Swapping side chains on a nanobody against a Chroococcales nucleotidyltransferase

The target is a nucleotidyltransferase from Chroococcales, with this sequence: MSTALDLSQEQWSSYKGAKLPAIQSDHERWQRGWQVAYFLAHLLREQFGATQVAVFGSLSNREDFDIYSDLDLIVWGIHPTRFYQAVAAVTAVSNEFEVDLVDGDTPPLHLSKSLSGALAI

The starting design is a nanobody: QVQLVESGGGLVQAGGSLRLSCAASRSTSSFIIMGWYRQAPGKQRELVADIVRETLEVYADSVKGRFTIARDNAKNTAYLQMNSLKPEDTAVYYCNAFEKGLLGGALWGQGTQVTVSS

Backbone model:
């Protein structure tokens, strides 16, 4: 049984006779990205004690989101000795999305502009 | 089982306005995204507008500036205000929604017809 995440490349590539708008294809991926992001937030809270999780980057700015975009998450409250375990866990969830997990307790300065638009989830 | 029910469609003259409603059978606070799609005869279903949570709005280029999406979680309803309607806006309009914590597909309503006469 196929899910939307398991659709075969042949099912997609055999579609003929219509030009798929880039926004519709990217948009469905963006919607799946939001579902994955909320799933990851739940995992981070339940398994790693996260106190707050937010989305930033292209997921929070639809016009910048494309078929190659990562999921960018920032998280607070994870014990420093467990942070890399949390990274490993969130990157193992989806084959479709690469996940960039930022430690909100020690955020990189170069992300300050991107983080100003973060959406708590 | 969650149901989405659209209402507010009908026949309207070009230049007119309609407001579509999408009522959910359970709390919409559990929805990440609510949105509107449309399908004209012989065409693919296309995005009209999405709203993520209550703050991030996305519109198809063809409706920007004319249509406004909103959601009211207190009433478990999403709205699509459609102004300056054109004949090419004629379609069946479908509401959809994505629930938190699931990796499945969207929930869909049955659709409501909008017909814009010239």
């Amino acid at each position: 049984m196929s899910t939307a995440l398991d659709l075969s490349q042949e099912q997609w590539s055999s579609y003929k006779g219509a030009k798929l708008p880039a926004i519709q294809s990217d948009h469905e991926r963006w919607q799946r990205g939001w579902q994955v992001a909320y799933f990851l937030a739940h995992l981070l809270r339940e398994q790693f004690g996260a106190t707050q999780v937010a989305v930033f980057g292209s997921l929070s700015n639809r016009e910048d989101f494309d078929i190659y975009s990562d999921l960018d998450l920032i998280v607070w409250g994870i014990h420093p000795t467990r942070f890399y375990q949390a990274v490993a866990a969130v990157t193992a969830v989806s084959n479709e999305f690469e996940v960039d997990l930022v430690d909100g307790d020690t955020p990189p300065l170069h992300l300050s502009k991107s983080l100003s638009g973060a959406l708590a989830i | 089982q969650v149901q989405l029910v659209e209402s507010g469609g009908g026949l309207v003259q070009a230049g007119g306005s309609l407001r579509l409603s999408c009522a959910a059978s359970r709390s919409t606070s559990s929805f990440i995204i609510m949105g509107w799609y449309r399908q004209a005869p012989g065409k693919q279903r296309e995005l009209v507008a999405d709203i993520v949570r209550e703050t991030l709005e996305v519109y198809a280029d063809s409706v920007k500036g004319r249509f406004t999406i909103a959601r009211d979680n207190a009433k478990n309803t999403a709205y699509l205000q459609m102004n300056s309607l054109k004949p090419e806006d004629t379609a069946v309009y479908y509401c959809n929604a994505f629930e938190k914590g699931l990796l499945g597909g969207a929930l869909w309503g049955q659709g409501t017809q909008v017909t814009v006469s010239s």

Residues are numbered sequentially along each chain, not by an antibody scheme. All structures and binding effects here are computed predictions, not laboratory measurements.

The nanobody sits along a target helix running through His27, Trp30, Gln31, Trp34, Gln35, Tyr38 and Phe39. Its CDR2 and framework cover the His27 end, CDR1 lies over the middle, and CDR3 grips around Gln35. Each mutant is built on the incumbent, the best design so far, and compared with it.

1. The sequence containing Ile32→Leu and Gly101→Leu is predicted to bind the target more tightly. In CDR1, Leu32 covers target Trp34, Gln35 and Tyr38, as isoleucine did. In CDR3, Gly101 only grazed target Phe39, whereas Leu101 rests against Tyr38 and His42. Binder Arg53 also reaches target Ile121, while binder Arg45 loses a backbone hydrogen bond with target Gln24. The added nonpolar surface plausibly helps, though neither swap is tested alone. This mutant becomes the incumbent.

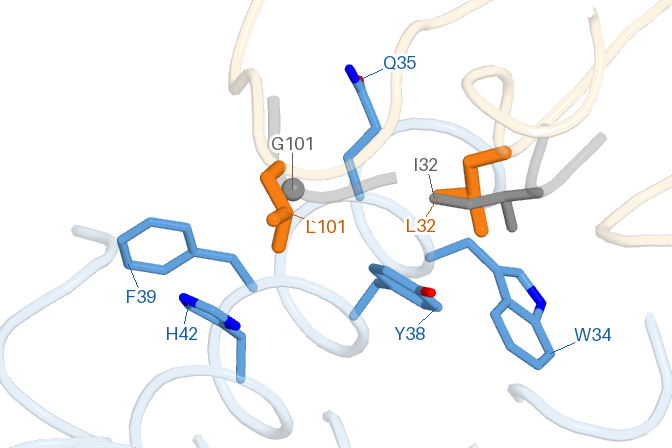
Ile32→Leu and Gly101→Leu near target Trp34, Gln35, Tyr38, Phe39 and His42, with old side chains gray, new ones orange and target residues blue. In every panel, a dashed line is a polar contact in that particular model; the description keeps to bonds found in a majority of the models.

2. When Asp50→Ser and Leu102→Phe are introduced, the modelled complex is much weaker. Asp50, in CDR2, hydrogen-bonds to target His27 and Gln31 and packs against His27; the shorter serine keeps only the Gln31 bond. Phe102 preserves leucine's backbone bond to target Gln35. Losing His27 is the visible cost, but the phenylalanine may contribute too.

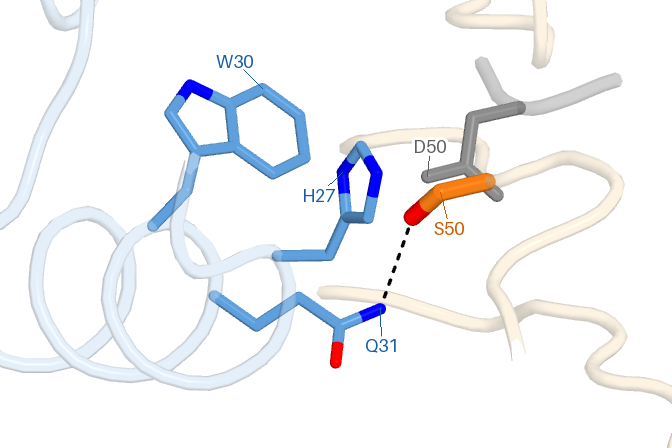
Asp50→Ser beside target His27, Trp30 and Gln31.

3. The thing to know about Asp50→Tyr with Arg53→Phe is that the pair greatly weakens the predicted interaction. Tyr50 keeps a hydrogen bond to target His27 and packs on His27, Trp30 and Gln31, but gives up the Gln31 bond. Phe53, also in CDR2, trades arginine's bond to the backbone of target Ala120 for contact with Trp34 and Tyr38. Binder Val58 leaves target His27. Extra aromatic packing apparently cannot make up for what is disturbed.

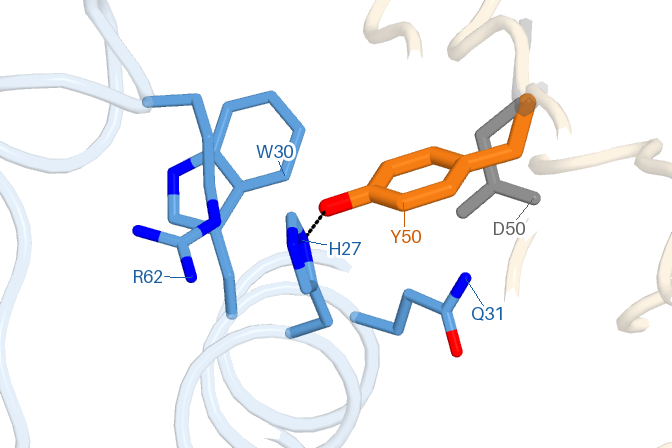
Asp50→Tyr among target His27, Trp30, Gln31 and Arg62.

4. The mutant carrying Val58→Lys and Gly104→Tyr is expected to bind more loosely. Lys58 retains valine's contacts in CDR2 and adds a hydrogen bond to the backbone of target Arg62. Tyr104 finds target Tyr15 but forfeits glycine's backbone bond to Gln35. Despite gains elsewhere, CDR3 loosens: Phe98, Leu101 and Leu102 lose contacts with target Gln31, Tyr38 and Gln35, respectively. A ring at 104 may be too bulky for this loop.

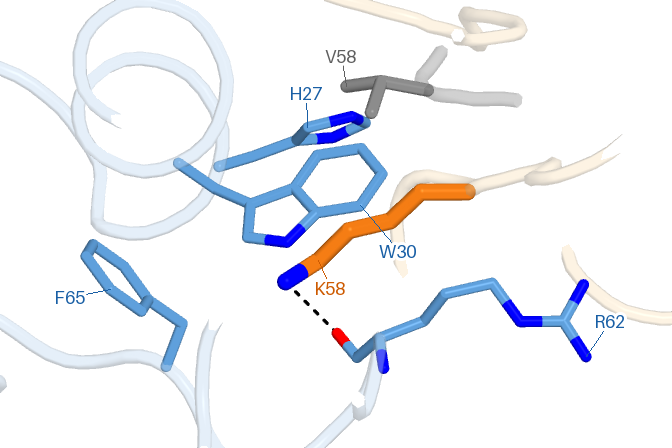
Val58→Lys near target His27, Trp30, Arg62 and Phe65.

5. With Asn96→His and Gly104→Ser in CDR3, the predicted complex is tighter. His96 brushes target Gln31, where asparagine made no lasting contact, and Ser104 keeps the backbone bond to target Gln35. Farther away, binder Lys64 forms a salt bridge with target Glu63. Serine might steady the loop, since it is less flexible than glycine, but the credit cannot be divided. Both swaps join the incumbent.

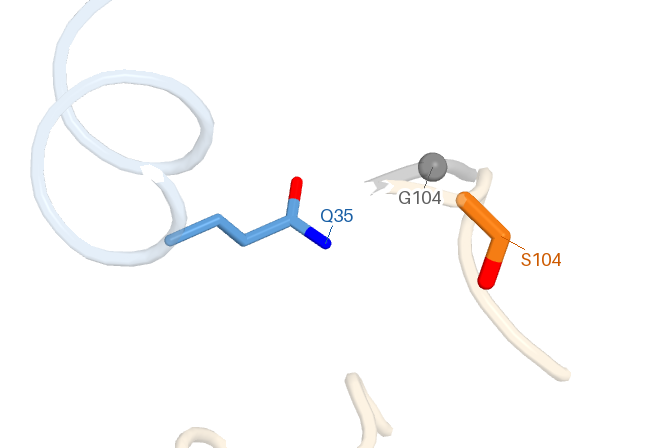
Gly104→Ser beside target Gln35, with the old binder laid onto the new pose.

6. Together, Lys100→Arg and Ser104→Thr sharply weaken the computed interaction. Both look conservative: Arg100 still lies against target Tyr38, and Thr104 still bonds to target Gln35 through its backbone. Binder Arg53 gains a hydrogen bond to Tyr38, while binder Leu101 slips off that ring. These small changes do not readily explain so large a drop.

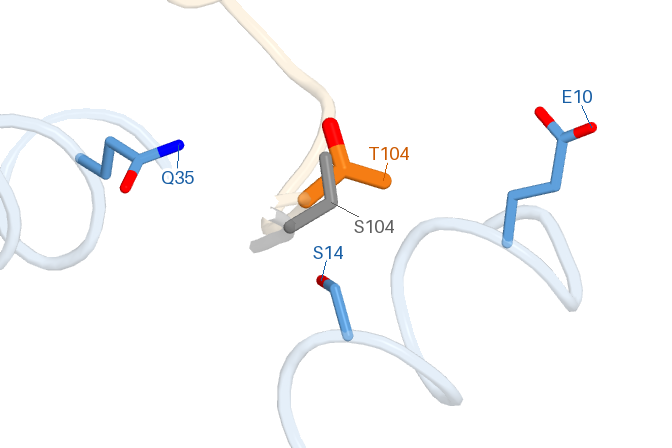
Ser104→Thr near target Glu10, Ser14 and Gln35.

7. The sequence containing Lys100→Trp is predicted to bind more loosely. Lysine touched only target Tyr38; tryptophan spreads over Tyr38, Phe39 and His42, and binder Glu99 gains a backbone bond to target Gln35. However, binder Leu101 loses both Tyr38 and His42. The large ring seems to displace a neighbor that served this patch better.

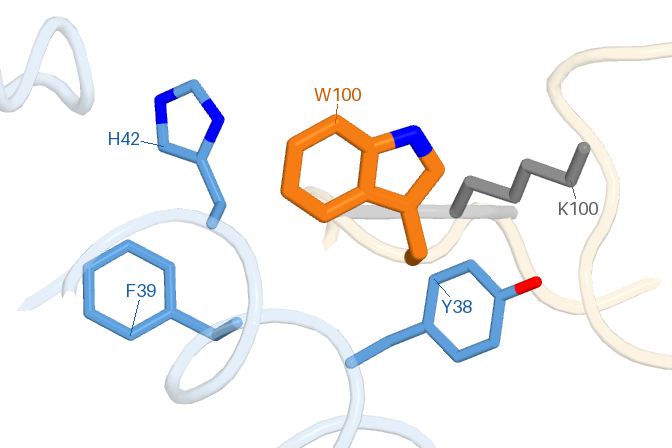
Lys100→Trp beside target Tyr38, Phe39 and His42.

8. When Val58→Met and Leu101→Ser are introduced, the modelled complex is far weaker. Met58 keeps target Arg62 but leaves His27 and Trp30. Ser101 exchanges leucine's packing on target Tyr38 and His42 for a backbone bond to Gln35. The pose shifts, and binder Leu102 and Leu103 lose their hold on Gln35. Packing thins at both ends of the interface, so either swap could be responsible.

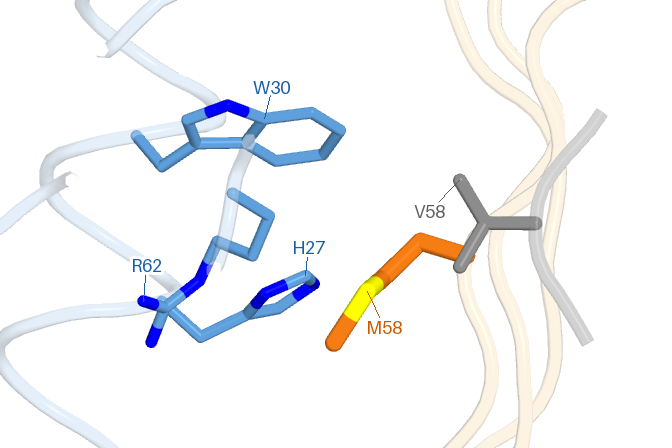
Val58→Met near target His27, Trp30 and Arg62.

9. The thing to know about Arg53→Leu is that it strengthens the predicted interaction. Leucine gives up arginine's hydrogen bond to the backbone of target Ala120 and keeps the contact with Ile121, at the target's C-terminus. That bond is evidently dispensable. A compact, nonpolar side chain may suit Ile121 better than a long, charged one that is costly to strip of water. Leu53 is carried forward in the new incumbent.

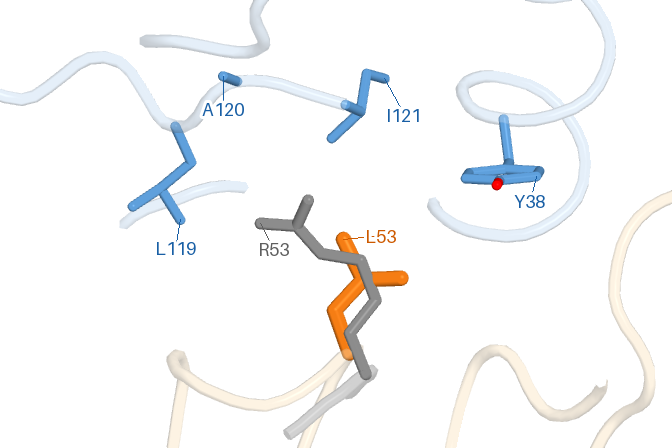
Arg53→Leu near target Tyr38, Leu119, Ala120 and Ile121.

10. The mutant with Leu32→Asp and Ser104→Arg is expected to bind much more loosely. Asp32 keeps target Tyr38 but loses Trp34 and Gln35, and Arg104 merely skims Gln35 where serine made a backbone bond. The pose moves, and binder Leu101 leaves Tyr38. A carboxylate is probably a poor fit between aromatic rings, though the arginine may do harm of its own.

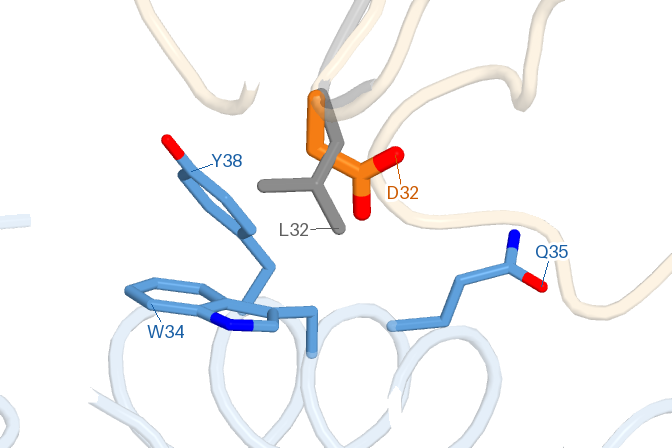
Leu32→Asp beside target Trp34, Gln35 and Tyr38, with the old binder laid onto the new pose.

11. When Ile33→Leu and Lys100→Pro are introduced, the predicted complex is weaker. In CDR1, isoleucine sat firmly against target Gln31, whereas Leu33 only grazes Trp30 and Gln31. Pro100 maintains the contact with target Tyr38. Moving the side-chain branch at 33 may spoil the fit, or proline may constrain CDR3 unfavorably.

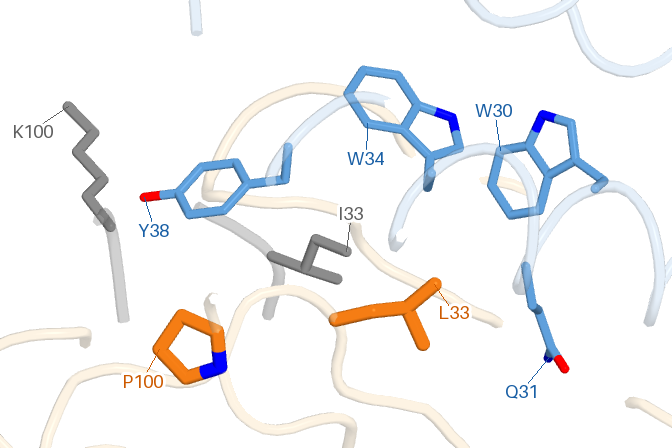
Ile33→Leu and Lys100→Pro near target Trp30, Gln31, Trp34 and Tyr38.

12. Pairing Leu32→Phe with Leu101→Pro greatly weakens the computed interaction. Phe32 reaches the same target residues as leucine: Trp34, Gln35 and Tyr38. Pro101 holds target His42 but loses Tyr38. That loss and proline's rigid backbone are plausible causes, although crowding by the phenylalanine cannot be excluded.

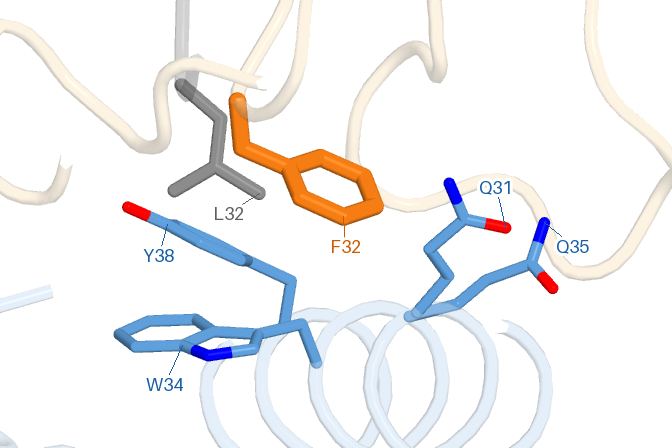
Leu32→Phe among target Gln31, Trp34, Gln35 and Tyr38.

13. The sequence containing Lys100→Phe is predicted to bind far more loosely. Phe100 still meets target Tyr38, but further along CDR3, Leu103 loses its packing on target Gln35 and Ser104 loses its backbone bond there. As with tryptophan, a ring at 100 appears to unsettle other residues of the loop.

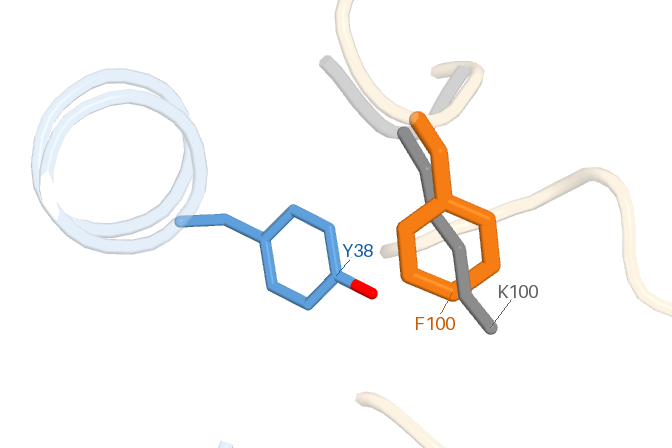
Lys100→Phe beside target Tyr38, with the old binder laid onto the new pose.

14. With Leu32→Ser and Leu53→Trp, the modelled complex is much weaker. Ser32 retains only target Tyr38, while Trp53 abandons target Ile121 and scarcely reaches Tyr38. Binder Ile33 picks up target Trp34, but binder Leu101 comes off Tyr38. Serine is probably too small and polar for its site, and tryptophan may be too large for its own.

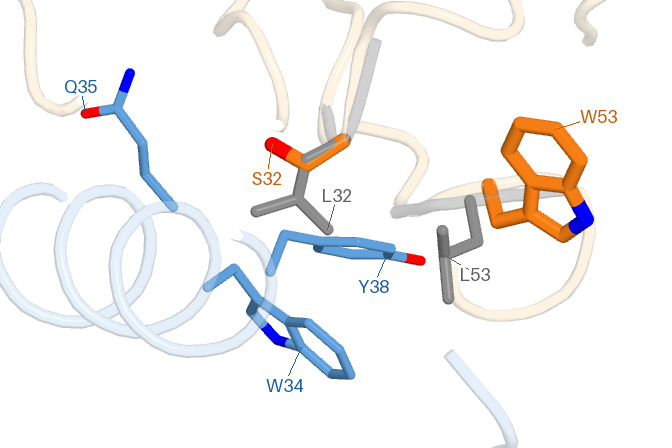
Leu32→Ser and Leu53→Trp near target Trp34, Gln35 and Tyr38, with the old binder laid onto the new pose.

15. The thing to know about Val58→Ile with Leu101→Phe is that the pair weakens the predicted interaction. Ile58 touches target Trp30 and Arg62, and Phe101 touches target Tyr38 and His42, just as their predecessors do in the incumbent. Both side chains are larger, but the contacts leave the decline unexplained.

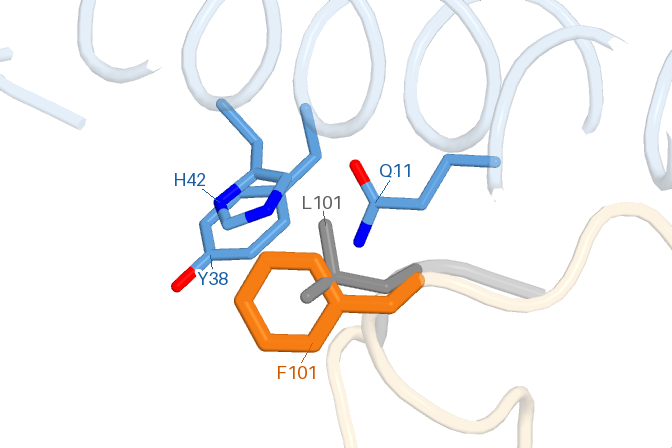
Leu101→Phe near target Gln11, Tyr38 and His42, with the old binder laid onto the new pose.

16. The mutant containing Leu32→Glu and Leu102→Arg is expected to bind far more loosely. Like aspartate and serine, Glu32 keeps target Tyr38 while losing Trp34 and Gln35. Arg102 drops the backbone bond to Gln35 and hardly contacts it. Binder Leu101 gains target Phe39, seemingly little compensation for a looser grip on the middle of the helix.

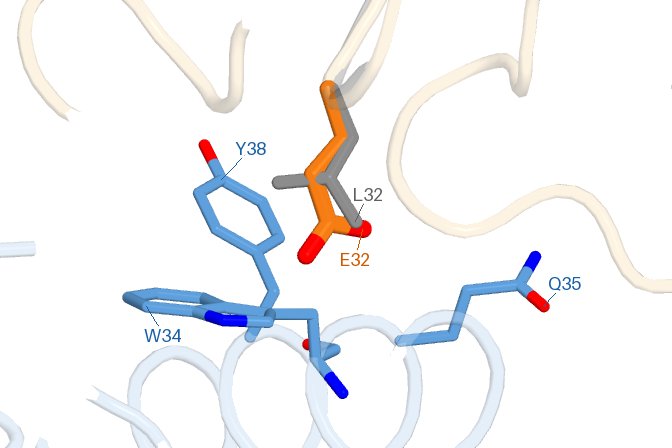
Leu32→Glu beside target Trp34, Gln35 and Tyr38, with the old binder laid onto the new pose.

17. When Ile33→Glu is introduced, the predicted complex is much weaker. Glutamate replaces isoleucine's packing on target Gln31 with a hydrogen bond to it. The pose shifts, and binder Leu53 gains contact with target Trp34. The new bond probably fails to repay the cost of placing a charge where a hydrophobic side chain fitted.

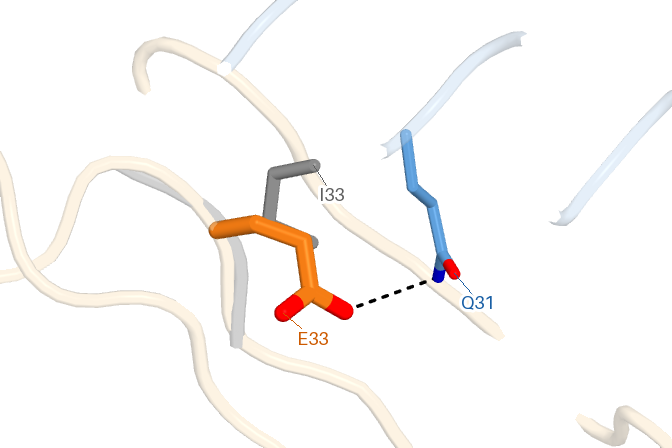
Ile33→Glu beside target Gln31, with the old binder laid onto the new pose.

18. Combining Ile33→Val and Leu53→Glu sharply weakens the computed interaction. The shorter Val33 loses target Gln31 and finds no steady partner. Glu53 leaves target Ile121 and only brushes Tyr38. In the altered pose, binder Glu99 gains a backbone bond to target Gln35, but binder Leu56 loses target Leu119. Giving up the target's hydrophobic tail likely adds to the cost.

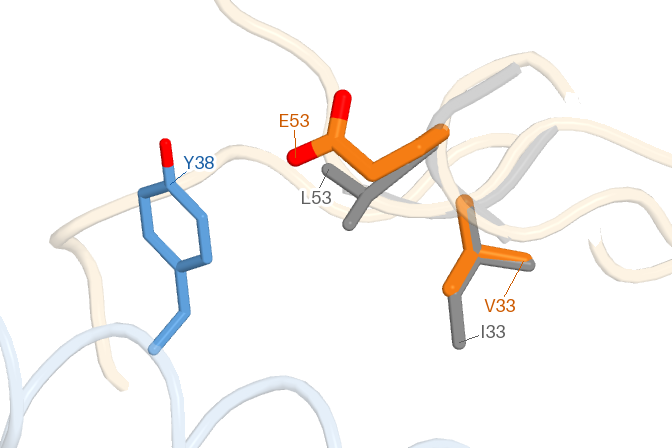
Leu53→Glu and Ile33→Val with target Tyr38, the old binder laid onto the new pose.

19. The sequence containing Leu53→Met and Leu101→Tyr is predicted to bind more loosely. Met53 keeps target Ile121 and adds Trp34 and Tyr38, while Tyr101 preserves leucine's contacts with target Tyr38 and His42. Binder Leu56 again loses target Leu119, which may matter, but the contacts offer no clear explanation.

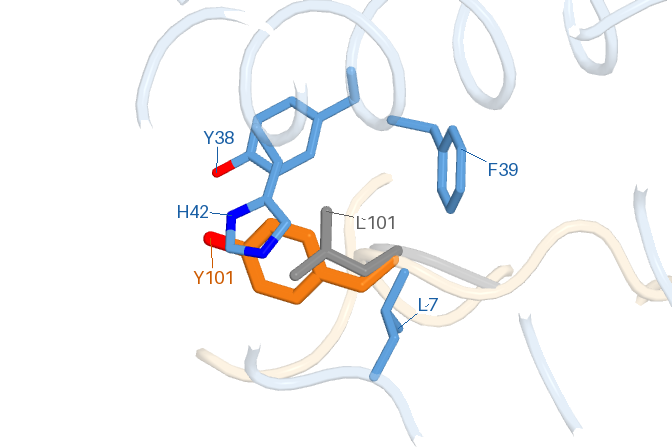
Leu101→Tyr near target Leu7, Tyr38, Phe39 and His42, with the old binder laid onto the new pose.

The best design overall is mutant 9, which carries Ile32→Leu, Arg53→Leu, Asn96→His, Gly101→Leu and Gly104→Ser. It is predicted to bind far better than the starting design, and its interface is modelled with confidence.

Its sequence is: QVQLVESGGGLVQAGGSLRLSCAASRSTSSFLIMGWYRQAPGKQRELVADIVLETLEVYADSVKGRFTIARDNAKNTAYLQMNSLKPEDTAVYYCHAFEKLLLSGALWGQGTQVTVSS

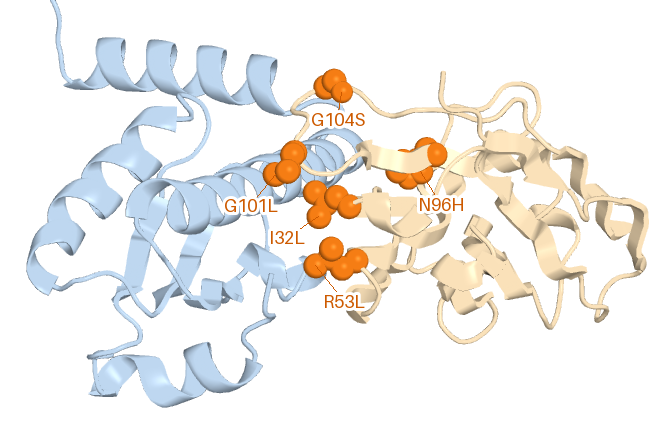
The final complex, with the target pale blue, the binder pale orange and side chains that differ from the start as orange spheres.

Against this target, the predictions favor moderately sized aliphatic side chains on the exposed rings and hydrophobic tail. Binder Leu32 covers target Trp34 and Tyr38, Leu101 covers Tyr38 and His42, Val52 and Val58 meet Trp30, and Leu53 and Leu56 hold Ile121 and Leu119. Binder Ile33 and Phe98 pack against target Gln31. The favored polar contacts run from binder Asp50 to target His27 and Gln31, from binder Tyr37 to Gln31, and from the backbones of binder Leu102 and Ser104 to target Gln35. Among the residues tried, serine at 104, introduced with His96, and lysine at 100 fare best.

The predictions most clearly disfavor aromatic rings at binder position 100 and glutamate at 33. Paired swaps also argue, less directly, against polar residues at 32, replacing Asp50 or Leu102, bulk at 104, and exchanging the leucines at 53 and 101. An extra contact is no guarantee of better predicted binding, especially when it dislodges a neighbor from target Gln35 or Tyr38.